# Fitting a minibinder to a Neisseria cytoplasmic protein

How does a small helical protein grip a surface made largely of loops? This site on a Neisseria cytoplasmic protein mixes aromatic rings with acidic side chains and exposed backbone. A binder has to cover the greasy parts while giving polar groups something in exchange for the water they lose.

The target sequence: MINLSNDEALGAAVIAAHKFSFKNREYLIRPQLCGCFYCLTIFHSTELKEDDFLSEDDGQHTAWCPYCGIDSIIGENCRYKITPKLLAAMKDYWF

The 63-residue starting binder: WRRELMRFAREMRREQGDRFPLAGIARHFLREKFGGVLSEAEIERLLRREYAHMRRLIEEALD

The two are predicted to dock like this:
């Protein structure tokens, strides 16, 4: 079987990566590149401050972007590289 | 516009399911309400300013 095309791999990543934008504090406190799929900013996880993590109903926390304030942050530990192309595709699909 | 947003959120979930995350619902509402009056850039700034409040209202509506 040949490798998936860039378009097919990208489409799969857009869907699969979204779950890492919710209740994601434990993933994001480790050093890693992060990206916001609304404002498309790529930044290092050290820029996330405690005030950027807001509680959910069960006590877990979700990161809100320190640049645009939208809860749309993923980090490279989602198994996909954080690239402008991925973030733009996610914005296009989810927004 | 609080009631409008909450009604919009319920209708969007009913018609679109989970297609849009909470921030997506908020953005679509602002585009529906202000798309003919505000530029896209103005809608972006409004969303960034108001999202925290809108998210809370949307969650309440979908509860």
């Amino acid at each position: 079987m040949i490798n998936l095309s860039n378009d097919e791999a990208l489409g799969a990543a857009v869907i699969a990566a979204h779950k890492f934008s919710f209740k994601n504090r434990e993933y994001l406190i480790r050093p890693q590149l992060c990206g916001c799929f609304y404002c498309l900013t790529i930044f290092h996880s050290t820029e996330l401050k405690e005030d950027d993590f807001l509680s959910e109903d069960d006590g877990q926390h979700t990161a809100w972007c320190p640049y645009c304030g939208i809860d749309s942050i993923i980090g490279e530990n989602c198994r996909y590289k954080i690239t402008p192309k991925l973030l733009a595709a996610m914005k296009d699909y989810w927004f | 516009w609080r009631r409008e947003l909450m009604r919009f959120a319920r209708e969007m979930r009913r018609e679109q399911g989970d297609r849009f995350p909470l921030a997506g619902i908020a953005r679509h509402f602002l585009r529906e309400k202000f798309g003919g009056v505000l530029s896209e850039a103005e809608i972006e700034r409004l969303l960034r300013r108001e999202y925290a409040h809108m998210r809370r209202l949307i969650e309440e509506a979908l509860d």

Every structure and binding effect here is computed, so each is a plausible estimate and none is a measurement.

At the start, binder F20 and P21 in a loop, with A23 and R27 on helix 2, cover target W94 and F95. On helix 3, binder L47 meets target Y38 and I70, while binder Y51 and R55 gather around target W64 and D71. Each mutant is made from the best binder so far, called the parent, and compared with it.

## F20W, R48L and R55W

This mutant is predicted to be a large step back from the parent. Binder F20 rested on target W94 and F95, binder R48 on target C68, and binder R55 formed salt bridges with target E56 and D71. No reliable bound arrangement emerges for the mutant. Tryptophan cannot replace those charge pairs, though any of the three mutations could contribute.

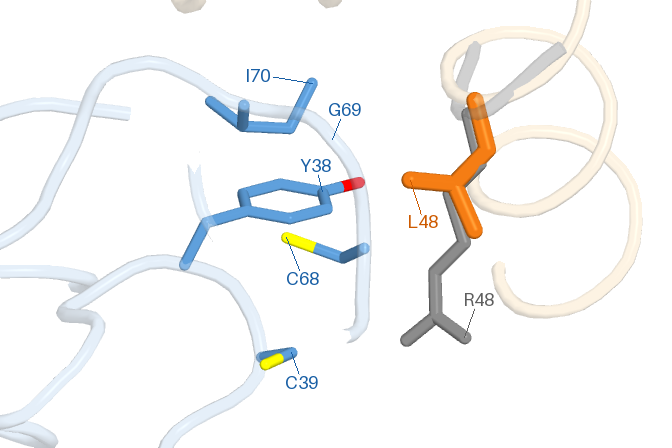
R48L overlaid on the parent's pose, with the old side chain gray, the new one orange, and target Y38, C39, C68, G69 and I70 blue. Here and below, any dashes link polar atoms that lie close in one sampled model; the text counts only contacts that most of the models share.

## D18T and H28N

For D18T with H28N, predicted binding is lower. Binder D18 only grazed target W94, as binder H28 did target F95. The mutant cannot be placed with confidence, and such light contacts do not explain the loss.

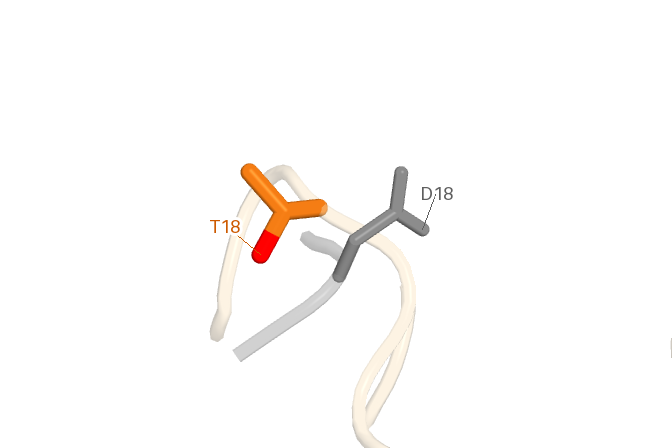
D18T overlaid on the parent's pose, with no target residue near enough to draw.

## L47H, Y51G and R55P

With these mutations, the modelled complex weakens sharply, and its geometry is uncertain. Histidine puts a polar ring where leucine met target Y38 and I70. Glycine removes the tyrosine that lay against target W64 and I70 and hydrogen bonded to D71. Proline gives up the salt bridges and may also distort helix 3.

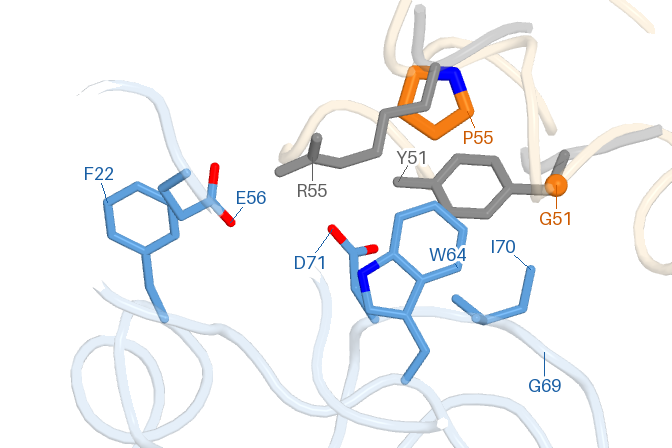
Y51G and R55P overlaid on the parent's pose, near target E56, W64, I70 and D71.

## F20R, Y51R and R55M

Relative to the parent, this trio is predicted to strongly disfavor complex formation. Two aromatic residues at the interface become charged, while the arginine paired with target E56 and D71 becomes neutral. No dependable pose results, so a new arginine one helical turn away apparently cannot compensate in this combination.

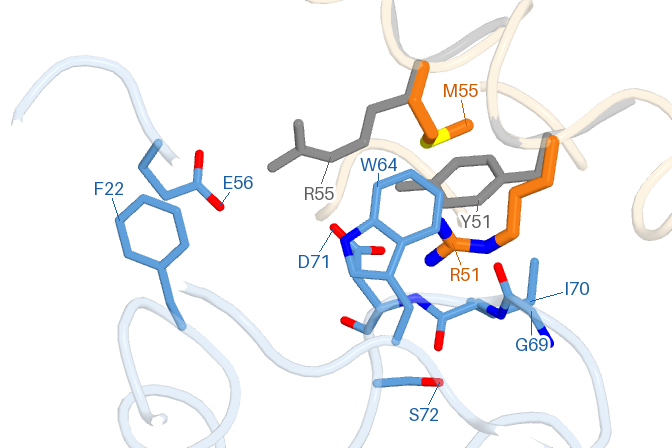
Y51R and R55M overlaid on the parent's pose, near target E56, W64, I70 and D71.

## R19G, R27Y and D63Q

This mutant is expected to bind much more strongly. Binder R19 contacted target Y93, whereas G19 makes a backbone hydrogen bond to target H18. Binder Y27 lies against target F95, giving up arginine's hydrogen bond to that backbone and its contact with target Y38. Binder position 63 has no lasting contact either way.

Nearby, binder P21 gains contact with target H18, and binder H28 bonds to the backbone of target W94. The region may settle better without the long arginines, though no mutation can be credited alone. All three pass into the new parent.

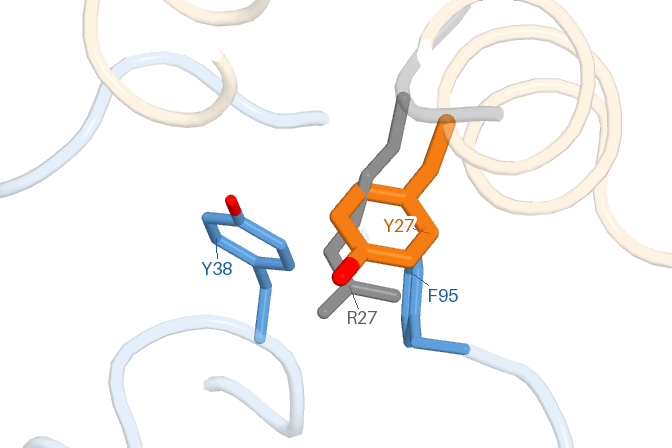
R27Y beside target Y38 and F95.

## F20Y and A23M

Computed affinity falls far below the parent's. Binder F20 sat against target W94, and binder A23 against target F95. The mutant has no trustworthy placement, perhaps because an added hydroxyl or a much longer side chain crowds this patch.

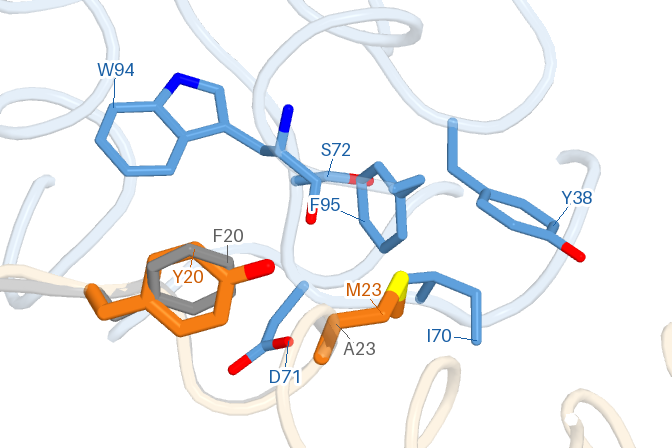
F20Y and A23M overlaid on the parent's pose, near target Y38, I70, W94 and F95.

## F20I and L47I

This pair is a predicted regression. Binder I20 still touches target W94, but binder I47 keeps only target Y38 and loses I70. Isoleucine branches closer to the backbone than leucine, which may spoil its reach. A hydrogen bond from binder E44 to target Y38 does not make up the difference.

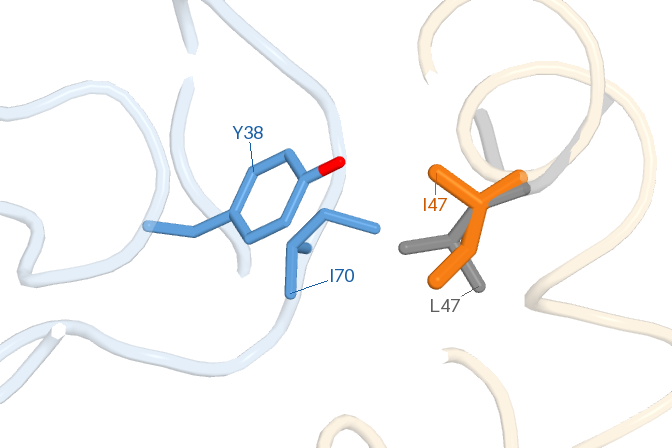
L47I beside target Y38 and I70.

## G24A, E44H and R55K

For this combination, predicted binding is far lower. Binder G24 skimmed target W94 and F95, and binder E44 skimmed target Y38 and K91. Lysine keeps the charge of binder R55 but lacks the broad, flat group suited to spanning target E56 and D71. Without a credible pose, the cause stays open.

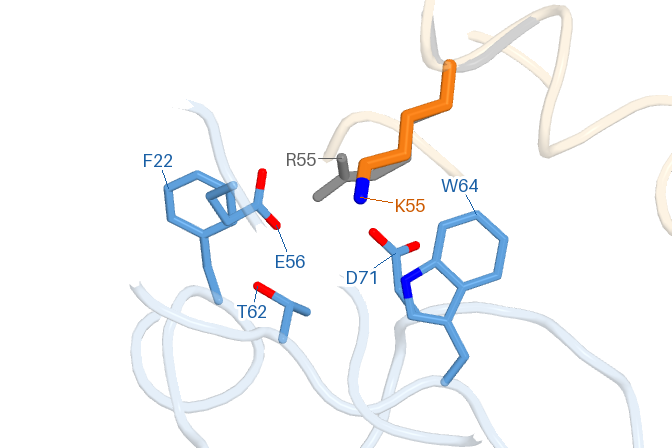
R55K overlaid on the parent's pose, near target E56, W64 and D71.

## P21R and L47Y

Owing to these mutations, the modelled complex weakens greatly. Binder P21 nestled against target H18 and W94, and binder L47 against target Y38 and I70. Both replacements are larger and more polar and may fit poorly, though their contacts cannot be assigned.

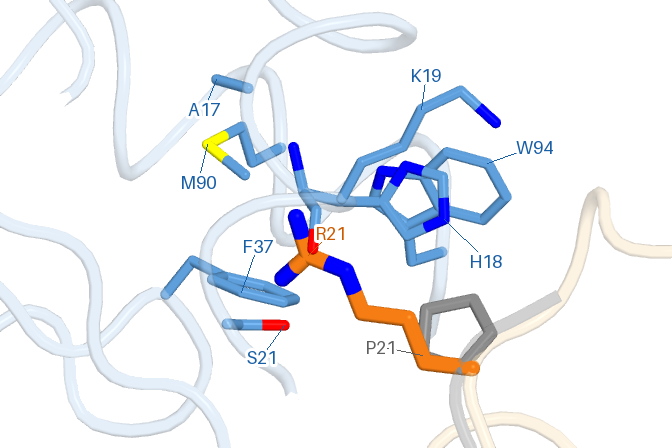
P21R overlaid on the parent's pose, near target H18, K19 and W94.

## G19D and L22P

In the prediction, this pair seems to leave complex formation about unchanged. Binder D19 keeps the backbone bond to target H18 and adds a salt bridge with target K19. Binder position 22 makes no consistent contact before or after. The charge pair may merely repay the cost of shedding water, or proline may offset a gain. The parent stays.

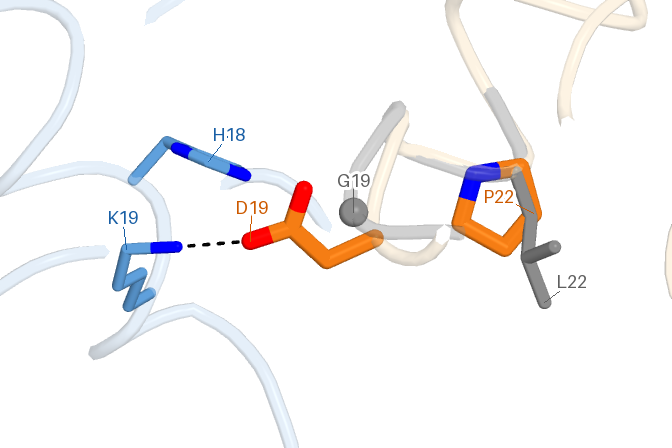
G19D and L22P with target H18 and K19.

## P21A, Y27F and H28W

This mutant is expected to bind much less strongly. It removes the proline ring that met target H18 and W94, the hydroxyl of binder Y27, and the histidine that bonded to the backbone of target W94. No clear binding mode remains, and the three effects cannot be separated.

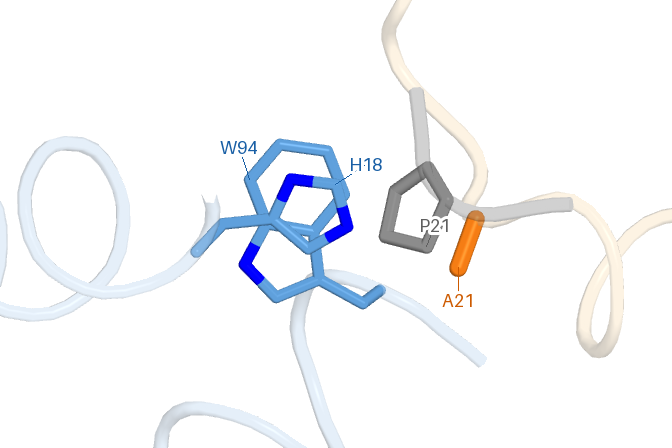
P21A beside target H18 and W94.

## P21V, A23W and G24Y

Computed affinity declines steeply. The parent presents compact residues to target H18, W94 and F95. Adding two large rings plausibly holds helix 2 away from that surface, although the mutant's position is too uncertain to confirm it.

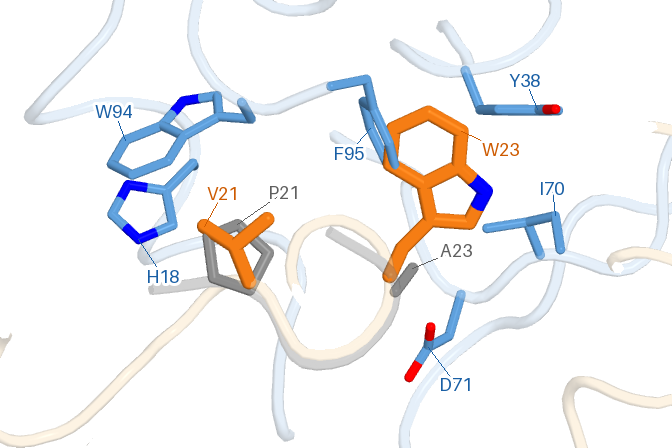
P21V and A23W overlaid on the parent's pose, near target H18, Y38, W94 and F95.

## F20L and Y27Q

The prediction here is a step down from the parent. Binder L20 retains contact with target W94. Binder Q27 touches target F95 and hydrogen bonds to target Y38, while binder E44 gains a salt bridge with target K91. However, binder H28 loses its hold on target W94 and F95. The new polar contacts seem worth less than that hold and the two aromatic rings together.

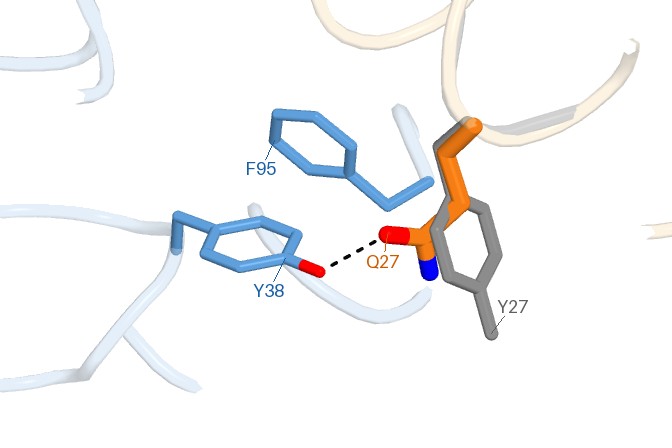
Y27Q beside target Y38 and F95.

## G24L, R48E and Y51G

For these three, modelled binding is much lower, with no convincing pose. Leucine adds bulk near target W94 and F95, glutamate reverses the charge beside target C68, and glycine strips away the ring covering target W64, I70 and D71. Any of these could be costly.

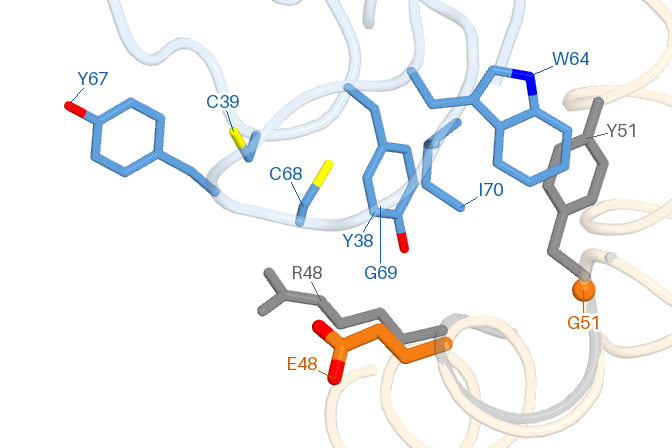
Y51G and R48E overlaid on the parent's pose, near target W64, C68 and I70.

## G19T and E44D

Owing to this pair, the predicted complex strengthens greatly. Binder T19 keeps the backbone bond to target H18 and adds a side-chain hydrogen bond to it. Where binder E44 only brushed target Y38 and K91, the shorter D44 sits against Y38 and hydrogen bonds to it. Short polar side chains may pay off because they lose little freedom on binding. Either mutation could dominate, and both enter the new parent.

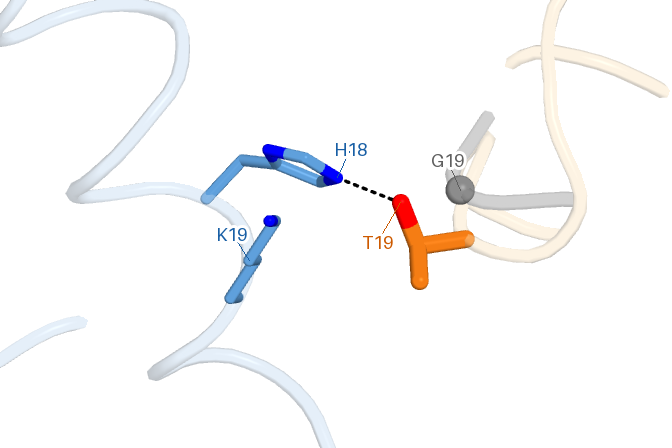
G19T beside target H18 and K19.

## T19F, A23K and D44N

Relative to the parent, these mutations are predicted to disfavor binding heavily. Phenylalanine cannot supply threonine's side-chain bond to target H18, lysine brings length and charge next to target F95, and asparagine neutralizes the partner of target Y38. Where the new side chains would sit is unresolved.

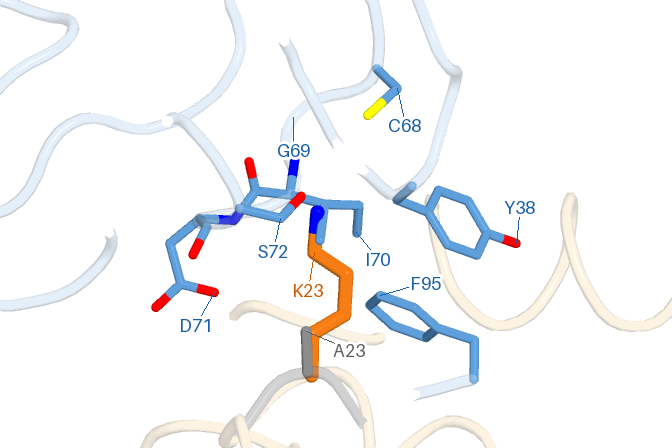
A23K overlaid on the parent's pose, near target Y38, I70, D71 and F95.

## F20I, G24S and L47V

This mutant is expected to bind less strongly. Binder I20 stays on target W94, and binder S24 gains a hydrogen bond to that residue's backbone. But binder V47 touches target Y38 without reaching I70, echoing isoleucine, and binder T19 loses its side-chain bond to target H18. The parent is kept.

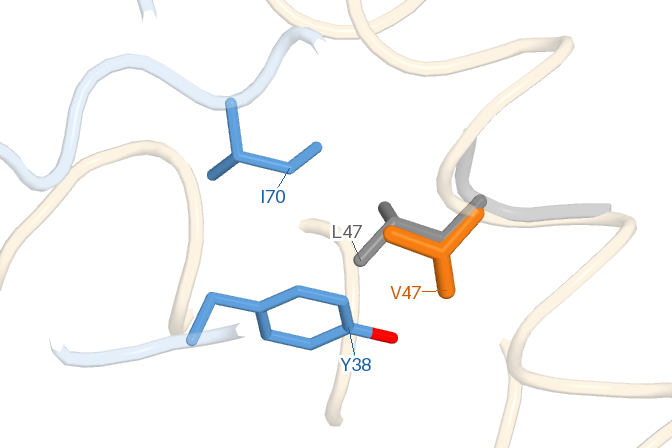
L47V beside target Y38 and I70.

## R19T, R27Y, E44D and D63Q together

The best design is the G19T and E44D mutant, which carries these four changes from the start and is predicted to bind far better than the starting binder.

Its sequence: WRRELMRFAREMRREQGDTFPLAGIAYHFLREKFGGVLSEAEIDRLLRREYAHMRRLIEEALQ

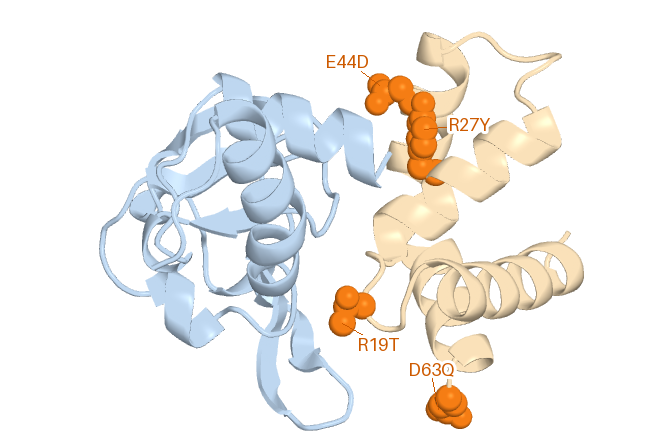
The whole complex, with the target pale blue, the binder pale orange, and R19T, R27Y, E44D and D63Q as orange spheres.

## What this target wants

Around target H18, W94 and F95, the predictions favor a close fit from the binder: a small hydrogen-bonding residue at 19, phenylalanine at 20, proline at 21, little bulk at 23 and 24, tyrosine at 27, and histidine at 28 to reach the target backbone.

Along binder helix 3, they favor aspartate at 44 for target Y38, and leucine at 47 to span target Y38 and I70. Binder R48 rests on target C68, binder Y51 supplies both a ring for target W64 and a hydrogen bond to D71, and binder R55 pairs with target E56 and D71.

Because the mutations came in groups, these preferences are inferences. The predictions argue against crowding binder positions 21, 23 and 24, branching near the backbone at 47, or replacing binder F20, Y51 or R55. They favor extra polar contacts only where the existing packing survives, and even then a gain is not assured.